An arginine on a strand of the FimD/PapC C-terminal domain-containing protein places a positive charge among aromatic and aliphatic side chains. This surface is the target site for a nanobody of 112 residues.

Target sequence: MKFNTNKGTPVLIATSFGGENLPFGAEVLDENNTSIGVVNQTGAIYARVKEDKGTLLVKWGNSTDASCKVNYMLAPTKSDAQTSHIQQFTSPCLPVQGPITKGPNTELASAQ

Starting nanobody: EVQLVESGGGLVQAGGSLRLSCVASGINVGDYDLAWYRQPPGNERDWVATIFLDVILYADSVKGRFTVSRDNAKNTLYLQMNSLEPEDTATYYCWDYNDYIWGQGTLVTVSS

Modelled complex:
């Protein structure tokens, strides 16, 4: 045994922010603000994730206007002979609303 | 324990070349997702290049001038920097996407 690593699952996520490609080289952070990936030339996310689901922060600046969030959930793919080296899927990158939300009476809460 | 140690920085005139090294221990550089970042004095960290699986990506500001390579026998990631410009002045860091480890950095100063 050469290395005892949990390298996580490599993903390639097709995404966009408001219909635009993410900036090439944008940093992809996990929920602990760890850099786990980068945006490629086509605006897709290359990352290696250690959970089956979560939220990625894509950041290309210091303001909330220079970031967006991508949710992901990996499909179960364990039982096959075809070795998948990278899981590919689509998930939109959504605006980061910051700590000031719509307050306790959000649109969904109002519908209740 | 994973460790990354950068070296090869120094003072160079514009138009010159340097090769940076990132010597790894506790991982095999041939199997890991790694990056070069740089931090110019008084500024935020900038992405330089990433090797992810078998794909190498370069920031537009360095493409055609910088080349990433690996030497598995020496367990070393290299950054060959040609046609250096004063804007390339920064502390250069190696990053391990899989183990979340930064190196200590090596300073490159490009004078005009």
């Amino acid at each position: 045994m050469k290395f005892n690593t949990n390298k996580g699952t490599p993903v390639l996520i097709a995404t966009s922010f408001g219909g635009e490609n993410l900036p090439f080289g944008a940093e992809v952070l996990d929920e602990n603000n760890t850099s786990i990936g980068v945006v490629n030339q086509t605006g897709a996310i290359y990352a290696r994730v250690k959970e089956d689901k979560g939220t990625l922060l894509v950041k290309w600046g210091n303001s909330t206007d220079a970031s967006c969030k991508v949710n992901y959930m990996l499909a179960p793919t364990k039982s096959d002979a075809q070795t998948s080296h990278i899981q590919q899927f689509t998930s939109p990158c959504l605006p980061v609303q910051g700590p000031i939300t719509k307050g306790p009476n959000t649109e969904l809460a109002s519908a209740q | 324990e994973v460790q990354l140690v950068e070296s090869g920085g120094g003072l160079v005139q514009a138009g010159g070349s340097l090769r940076l090294s990132c010597v790894a221990s506790g991982i095999n550089v041939g199997d890991y997702d790694l990056a070069w970042y740089r931090q110019p004095p008084g500024n935020e960290r900038d992405w330089v290049a990433t090797i992810f699986l078998d794909v190498i990506l370069y920031a537009d500001s360095v493409k055609g001038r910088f080349t990433v390579s690996r030497d598995n026998a020496k367990n070393t990631l290299y950054l060959q920097m040609n046609s250096l410009e004063p804007e390339d002045t920064a502390t250069y860091y190696c990053w391990d996407y899989n183990d979340y480890i930064w190196g200590q950095g090596t300073l490159v100063t490009v004078s005009s």

All structures and outcomes here are computed rather than measured, so experiments might disagree. Numbering runs sequentially along each chain, without an antibody scheme. Each change is made on the current lead, initially the starting nanobody, and is kept only if it improves the prediction.

## Round 1: Y97V

Is Y97V bad news for binding?

Prediction: Yes, very bad news. The binder's Tyr97, in CDR3, lies against target Ser35, Ile36 and Gly37. Valine yields no reliable pose, perhaps because it is too short to cover this stretch.

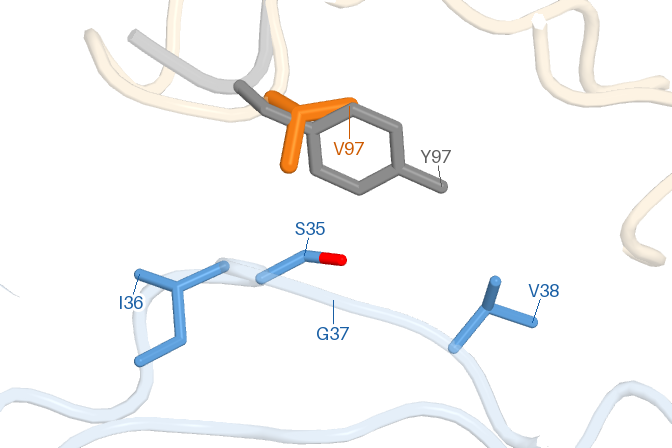
Y97V overlaid on the earlier pose, with the old side chain gray, the new one orange, and target Ser35 to Val38 blue. The close-ups each come from a single predicted structure, whose polar contacts are dashed; the text follows the consensus of the predictions, so the two can differ.

## Round 2: Y97L

If the current lead acquires Y97L, which way does binding move?

Prediction: Sharply downward, most likely. Leucine is longer than valine, yet the complex is again uncertain. Target Ser35 to Gly37 may suit a flat ring, since glycine leaves the backbone accessible.

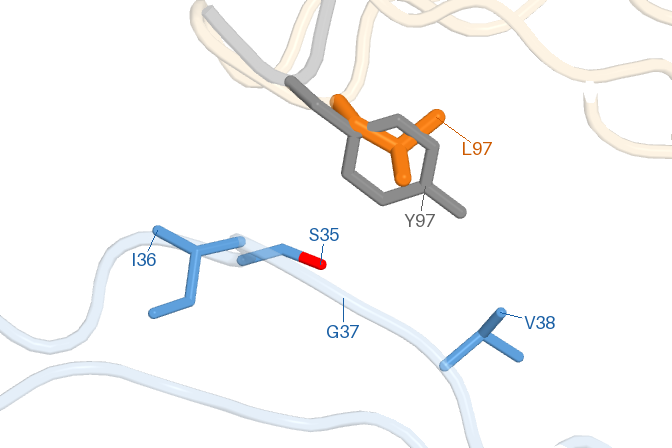
Y97L beside target Ser35, Ile36 and Gly37.

## Round 3: N28M

Is N28M affinity-enhancing, affinity-reducing or affinity-neutral?

Prediction: Affinity-neutral. The binder's Asn28, in CDR1, grazes target Lys2, and methionine brushes Phe3 as well. Contacts shift elsewhere with no apparent net benefit.

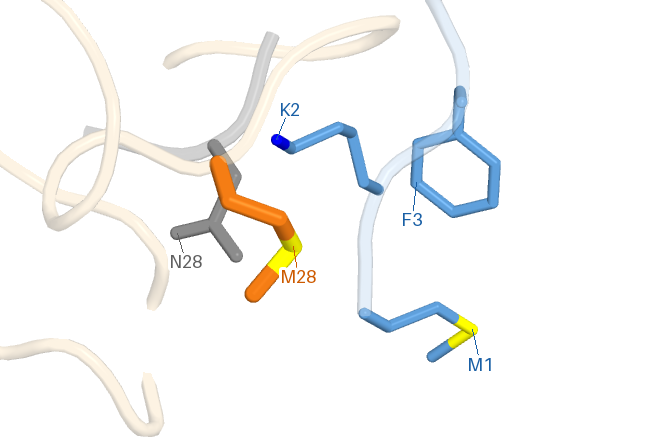
N28M near target Met1, Lys2 and Phe3.

## Round 4: F52D

Does F52D improve binding?

Prediction: No, it is a large regression. The binder's Phe52, in CDR2, nestles against target Pro10, Tyr46, Ala47 and Arg48. Aspartate gives no dependable pose. Lost packing and the cost of burying a charge probably outweigh any attraction to that arginine.

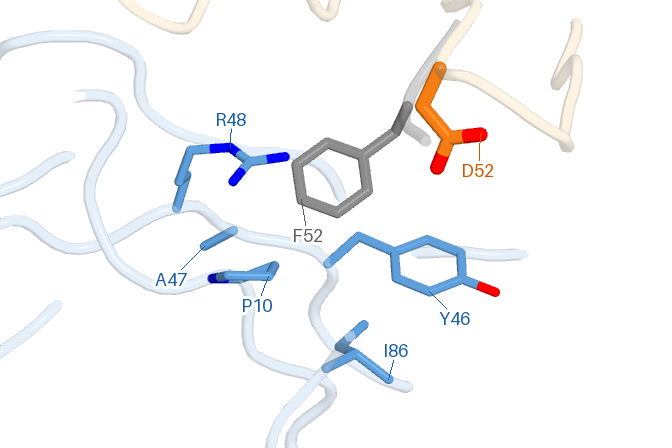
F52D overlaid on the earlier pose, with target Pro10, Tyr46 and Arg48.

## Round 5: Y100K

Where does Y100K land relative to the current lead?

Prediction: Far below it. The binder's Tyr100, in CDR3, rests on target Thr34, Ile36 and Lys50. The lysine variant cannot be placed reliably; it may surrender the ring's packing without gaining a compensating contact.

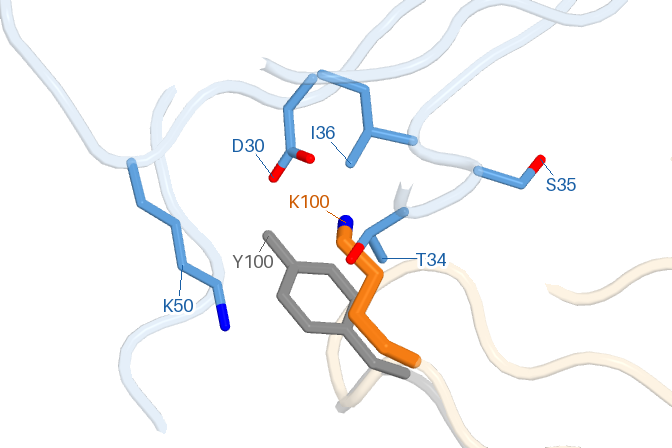
Y100K overlaid on the earlier pose, with target Thr34, Ile36 and Lys50.

## Round 6: G26P

Does G26P spell trouble for binding?

Prediction: No, it is neither good nor bad. Glycine and proline at this CDR1 position both merely skim target Phe3, and the loop appears to tolerate the stiffer residue.

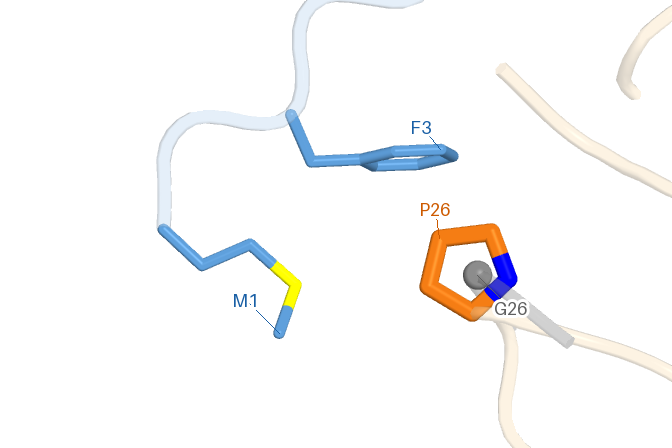
G26P near target Met1 and Phe3, with the old binder overlaid on the new pose.

## Round 7: L57P

Suppose the current lead takes on L57P: where does binding go?

Prediction: Steeply downward. The binder's Leu57, in CDR2, contacts target Phe24, Asn40 and Tyr46. Proline leaves the docking uncertain, plausibly because it both reduces hydrophobic reach and distorts the backbone.

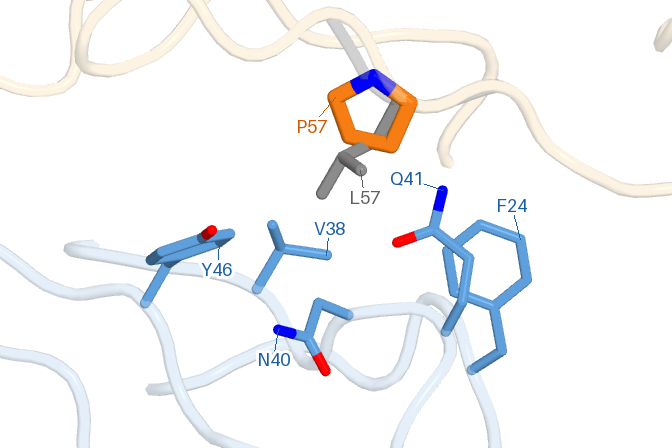
L57P overlaid on the earlier pose, with target Phe24, Asn40 and Tyr46.

## Round 8: Y100R

How should the effect of Y100R on affinity be categorised?

Prediction: Affinity-enhancing, and this variant becomes the current lead. Arginine keeps tyrosine's contacts with target Thr34, Ile36 and Lys50, adding a salt bridge to Asp30 and a hydrogen bond to the Arg48 backbone. These gains seem to outweigh the nearby positive charge of target Lys50 and a lost hydrogen bond from the binder's Asp31 backbone to target Lys7. Since lysine fares badly here, arginine's reach and flat, hydrogen-bonding tip probably matter beyond charge alone.

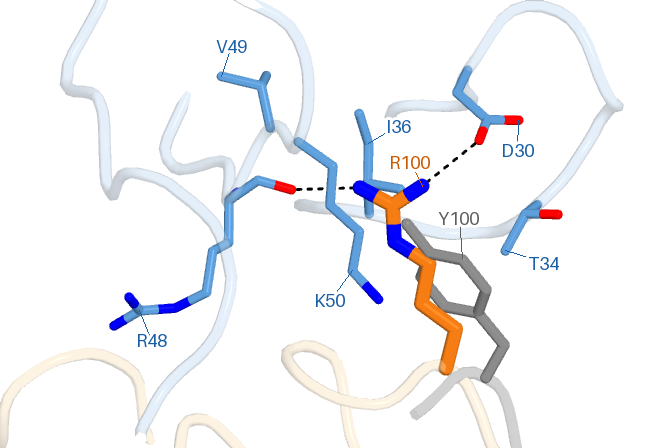
Y100R among target Asp30, Thr34, Ile36, Arg48 and Lys50.

## Round 9: N98W

Does N98W represent an improvement in binding?

Prediction: No, a regression. The binder's Asn98, in CDR3, touches target Arg48 and hydrogen-bonds through its own backbone to target Lys50. Tryptophan keeps both and also reaches target Lys7, so the contacts do not explain the decline.

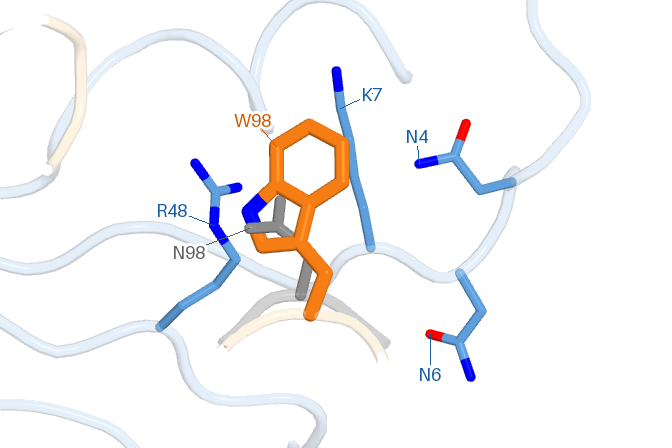
N98W near target Lys7 and Arg48.

## Round 10: Y32H

Where does Y32H stand against the current lead?

Prediction: Far below it. The binder's Tyr32, in CDR1, lies along target Thr5 and Asn6 and hydrogen-bonds to their backbone. Histidine produces no trustworthy pose, possibly because its smaller ring cannot span the gap.

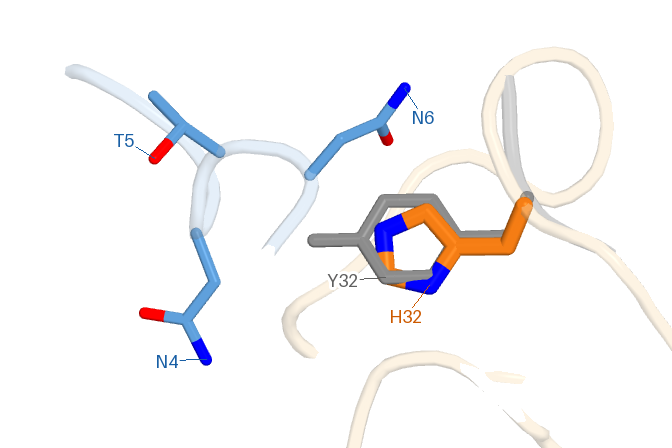
Y32H overlaid on the earlier pose, with target Asn4, Thr5 and Asn6.

## Round 11: L34F

Is L34F bad news for binding?

Prediction: No, it is good news, and the current lead now carries L34F/Y100R. Neither residue at this CDR1 position makes lasting contact with the target. However, binder Asp33 gains packing against target Arg48, and binder Asn98 gains a hydrogen bond to the target's Lys7 backbone. The larger side chain may act indirectly by settling the binding loops.

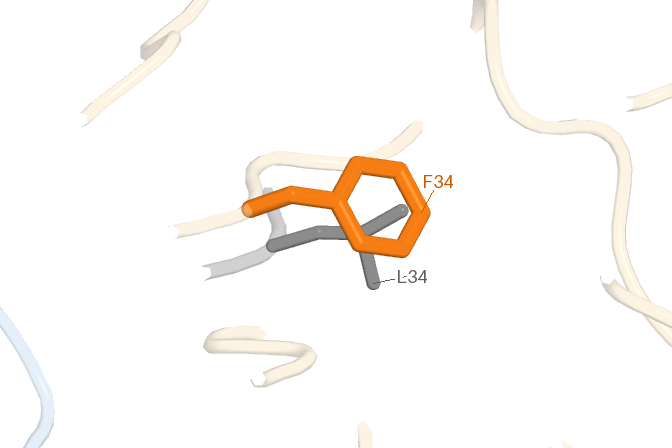
L34F, with no target residue close enough to be drawn.

## Round 12: N98Y

With N98Y added, which direction does binding take?

Prediction: Sharply downward. Tyrosine adds packing on target Gly8 and Lys50 but loses asparagine's hydrogen bond to the Lys7 backbone. Binder Arg100 loses its contacts with target Ile36 and the Arg48 backbone, and binder Asp33 its packing on that arginine. The bulky ring may displace its neighbours.

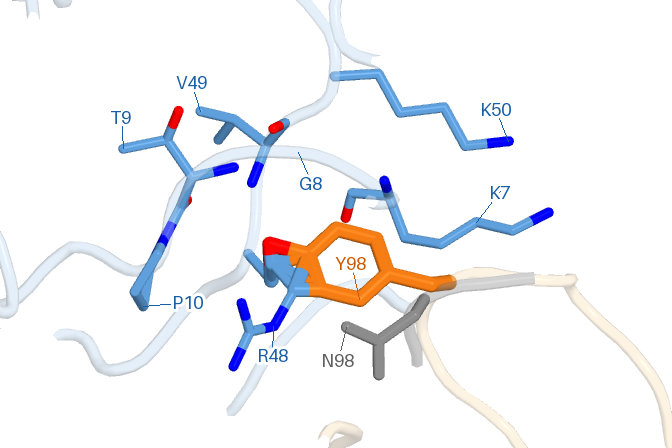
N98Y beside target Lys7, Gly8, Arg48 and Lys50.

## Round 13: F52Y

Does F52Y enhance affinity, reduce it or leave it alone?

Prediction: It greatly reduces it. Only a hydroxyl is added to the ring that meets target Pro10, Tyr46, Ala47 and Arg48, yet no convincing pose emerges. The patch may lack room or a partner for that polar group.

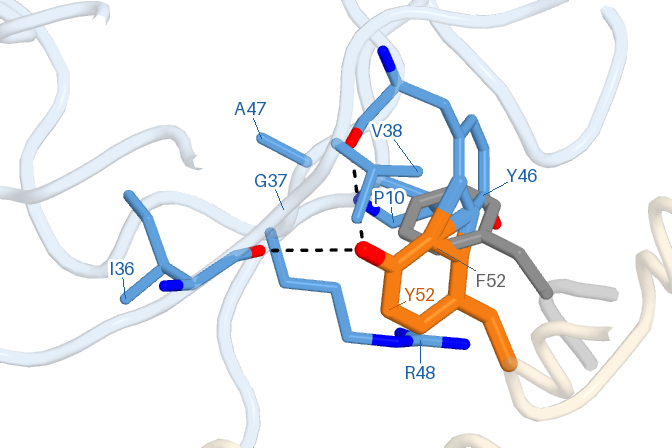
F52Y among target Pro10, Tyr46, Ala47 and Arg48.

## Round 14: V55I

Is V55I a step forward for binding?

Prediction: No, a step back. Valine and isoleucine at this CDR2 position both lean on target Tyr46, so the contacts leave the loss unexplained.

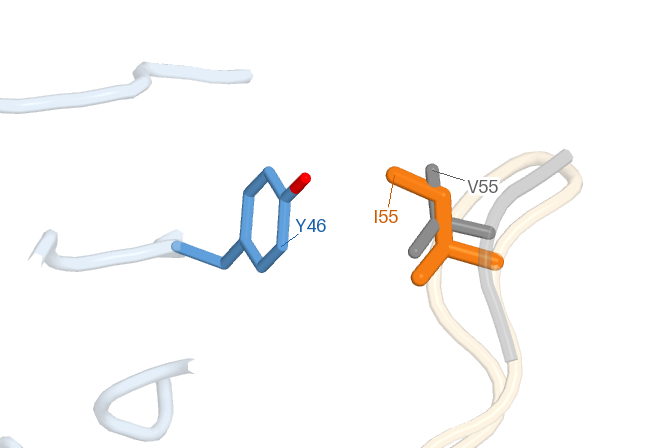
V55I beside target Tyr46.

## Round 15: Y32L

Where does Y32L land relative to the current lead?

Prediction: Far below it. Binder Tyr32 now hydrogen-bonds to the target's Asn4 backbone and rests against Lys7. Leucine retains the packing but cannot make that bond, and binder Asp33 loses its packing on target Arg48. Hydrophobic contact alone seems insufficient.

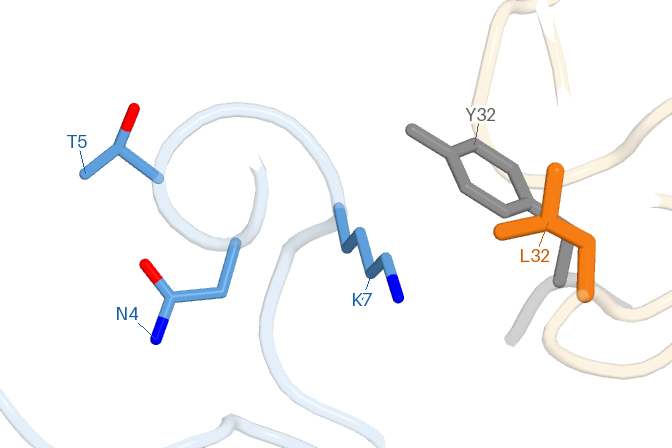
Y32L near target Asn4, Thr5 and Lys7.

## Round 16: R100D

Would R100D be bad news for binding?

Prediction: Yes, very bad news. Binder Arg100 pairs with target Asp30 while lying across Thr34, Ile36 and Lys50. Aspartate gives no reliable complex, probably because it covers less surface and turns attraction to Asp30 into repulsion.

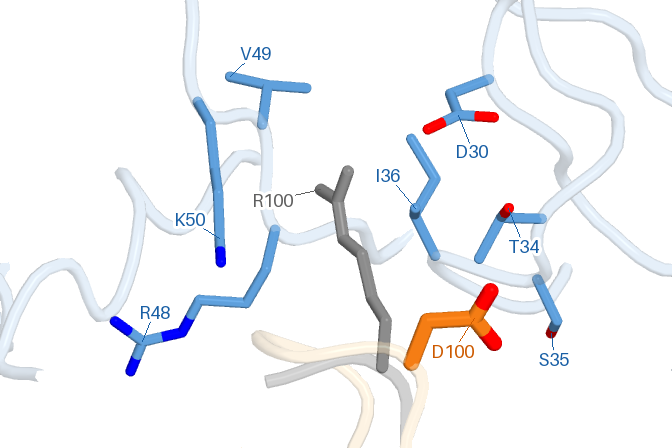
R100D overlaid on the earlier pose, with target Asp30, Ile36 and Lys50.

## Round 17: Y32S

If the current lead acquires Y32S, how does binding move?

Prediction: Far downward, most likely. Serine loses tyrosine's hydrogen bond to target Asn4 and scarcely reaches Lys7, while binder Asp33 again loses packing on target Arg48. The hydroxyl apparently needs the ring to position it.

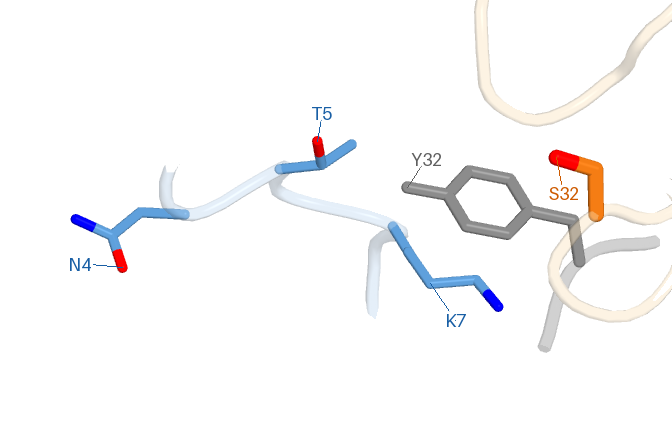
Y32S near target Asn4, Thr5 and Lys7.

## Round 18: Y97R

Is Y97R affinity-enhancing, affinity-reducing or affinity-neutral?

Prediction: Strongly affinity-reducing. Tyrosine's fit on target Ser35, Ile36 and Gly37 gives way to an uncertain pose. A flexible, charged chain seems a poor substitute on this uncharged stretch.

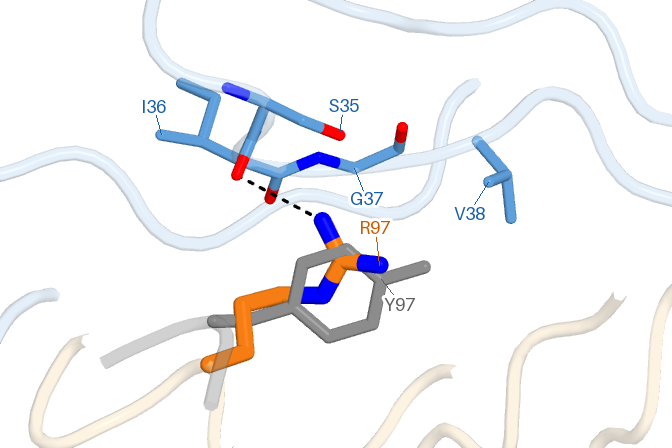
Y97R beside target Ser35, Ile36 and Gly37.

## Round 19: D33G

Does D33G improve binding?

Prediction: No, it is a large regression. The binder's Asp33, in CDR1, sits against target Arg48 and forms a salt bridge with it. Glycine yields no dependable pose, likely because it removes that pairing and may loosen the loop.

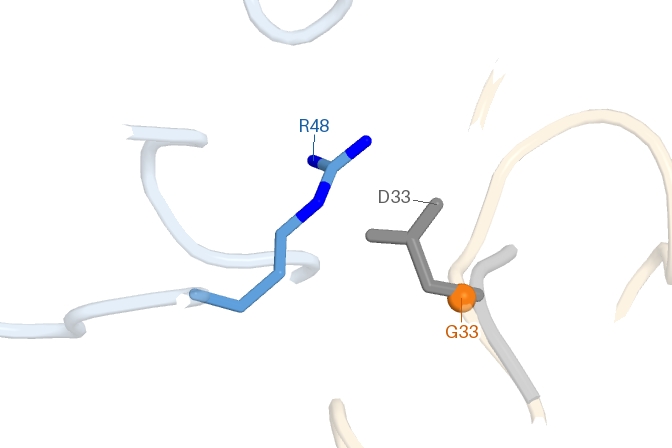
D33G overlaid on the earlier pose, with target Arg48.

## What the target wants

The best design carries L34F/Y100R. It is predicted to bind far better than the starting nanobody, with moderate confidence in its modelled interface.

Final nanobody: EVQLVESGGGLVQAGGSLRLSCVASGINVGDYDFAWYRQPPGNERDWVATIFLDVILYADSVKGRFTVSRDNAKNTLYLQMNSLEPEDTATYYCWDYNDRIWGQGTLVTVSS

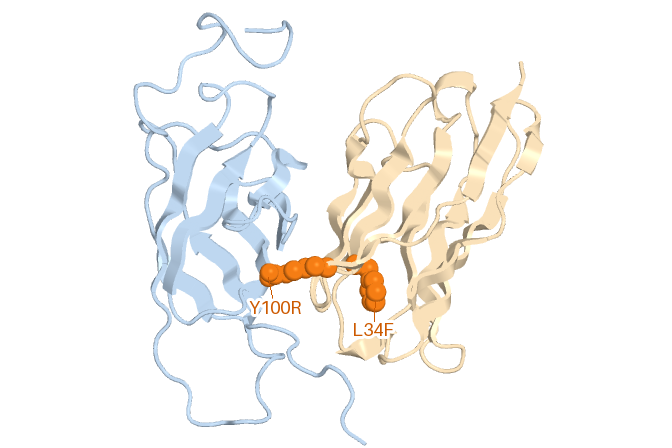
The final complex, with the target pale blue, the binder pale orange and the L34F/Y100R side chains as orange spheres.

The predictions favor two charge pairs: binder Asp33 with target Arg48, and binder Arg100 with target Asp30. They also favor specific rings on the binder: Phe52 on the target patch around Pro10 and Tyr46, Tyr97 along target Ser35 to Gly37, and Tyr32 reaching the backbone near the target's N-terminus. Binder Leu57 supplies hydrophobic contact with target Phe24, while binder Phe34 appears to help indirectly. Binder Trp47 and Trp95 also lie against the target, but their importance is untested.

In the binder, the predictions argue against bulky aromatics in place of Asn98, isoleucine at 55, proline at 57, glycine at 33, added polarity at 52, lysine or aspartate at 100, and trading either Tyr32 or Tyr97 for a smaller or non-aromatic side chain.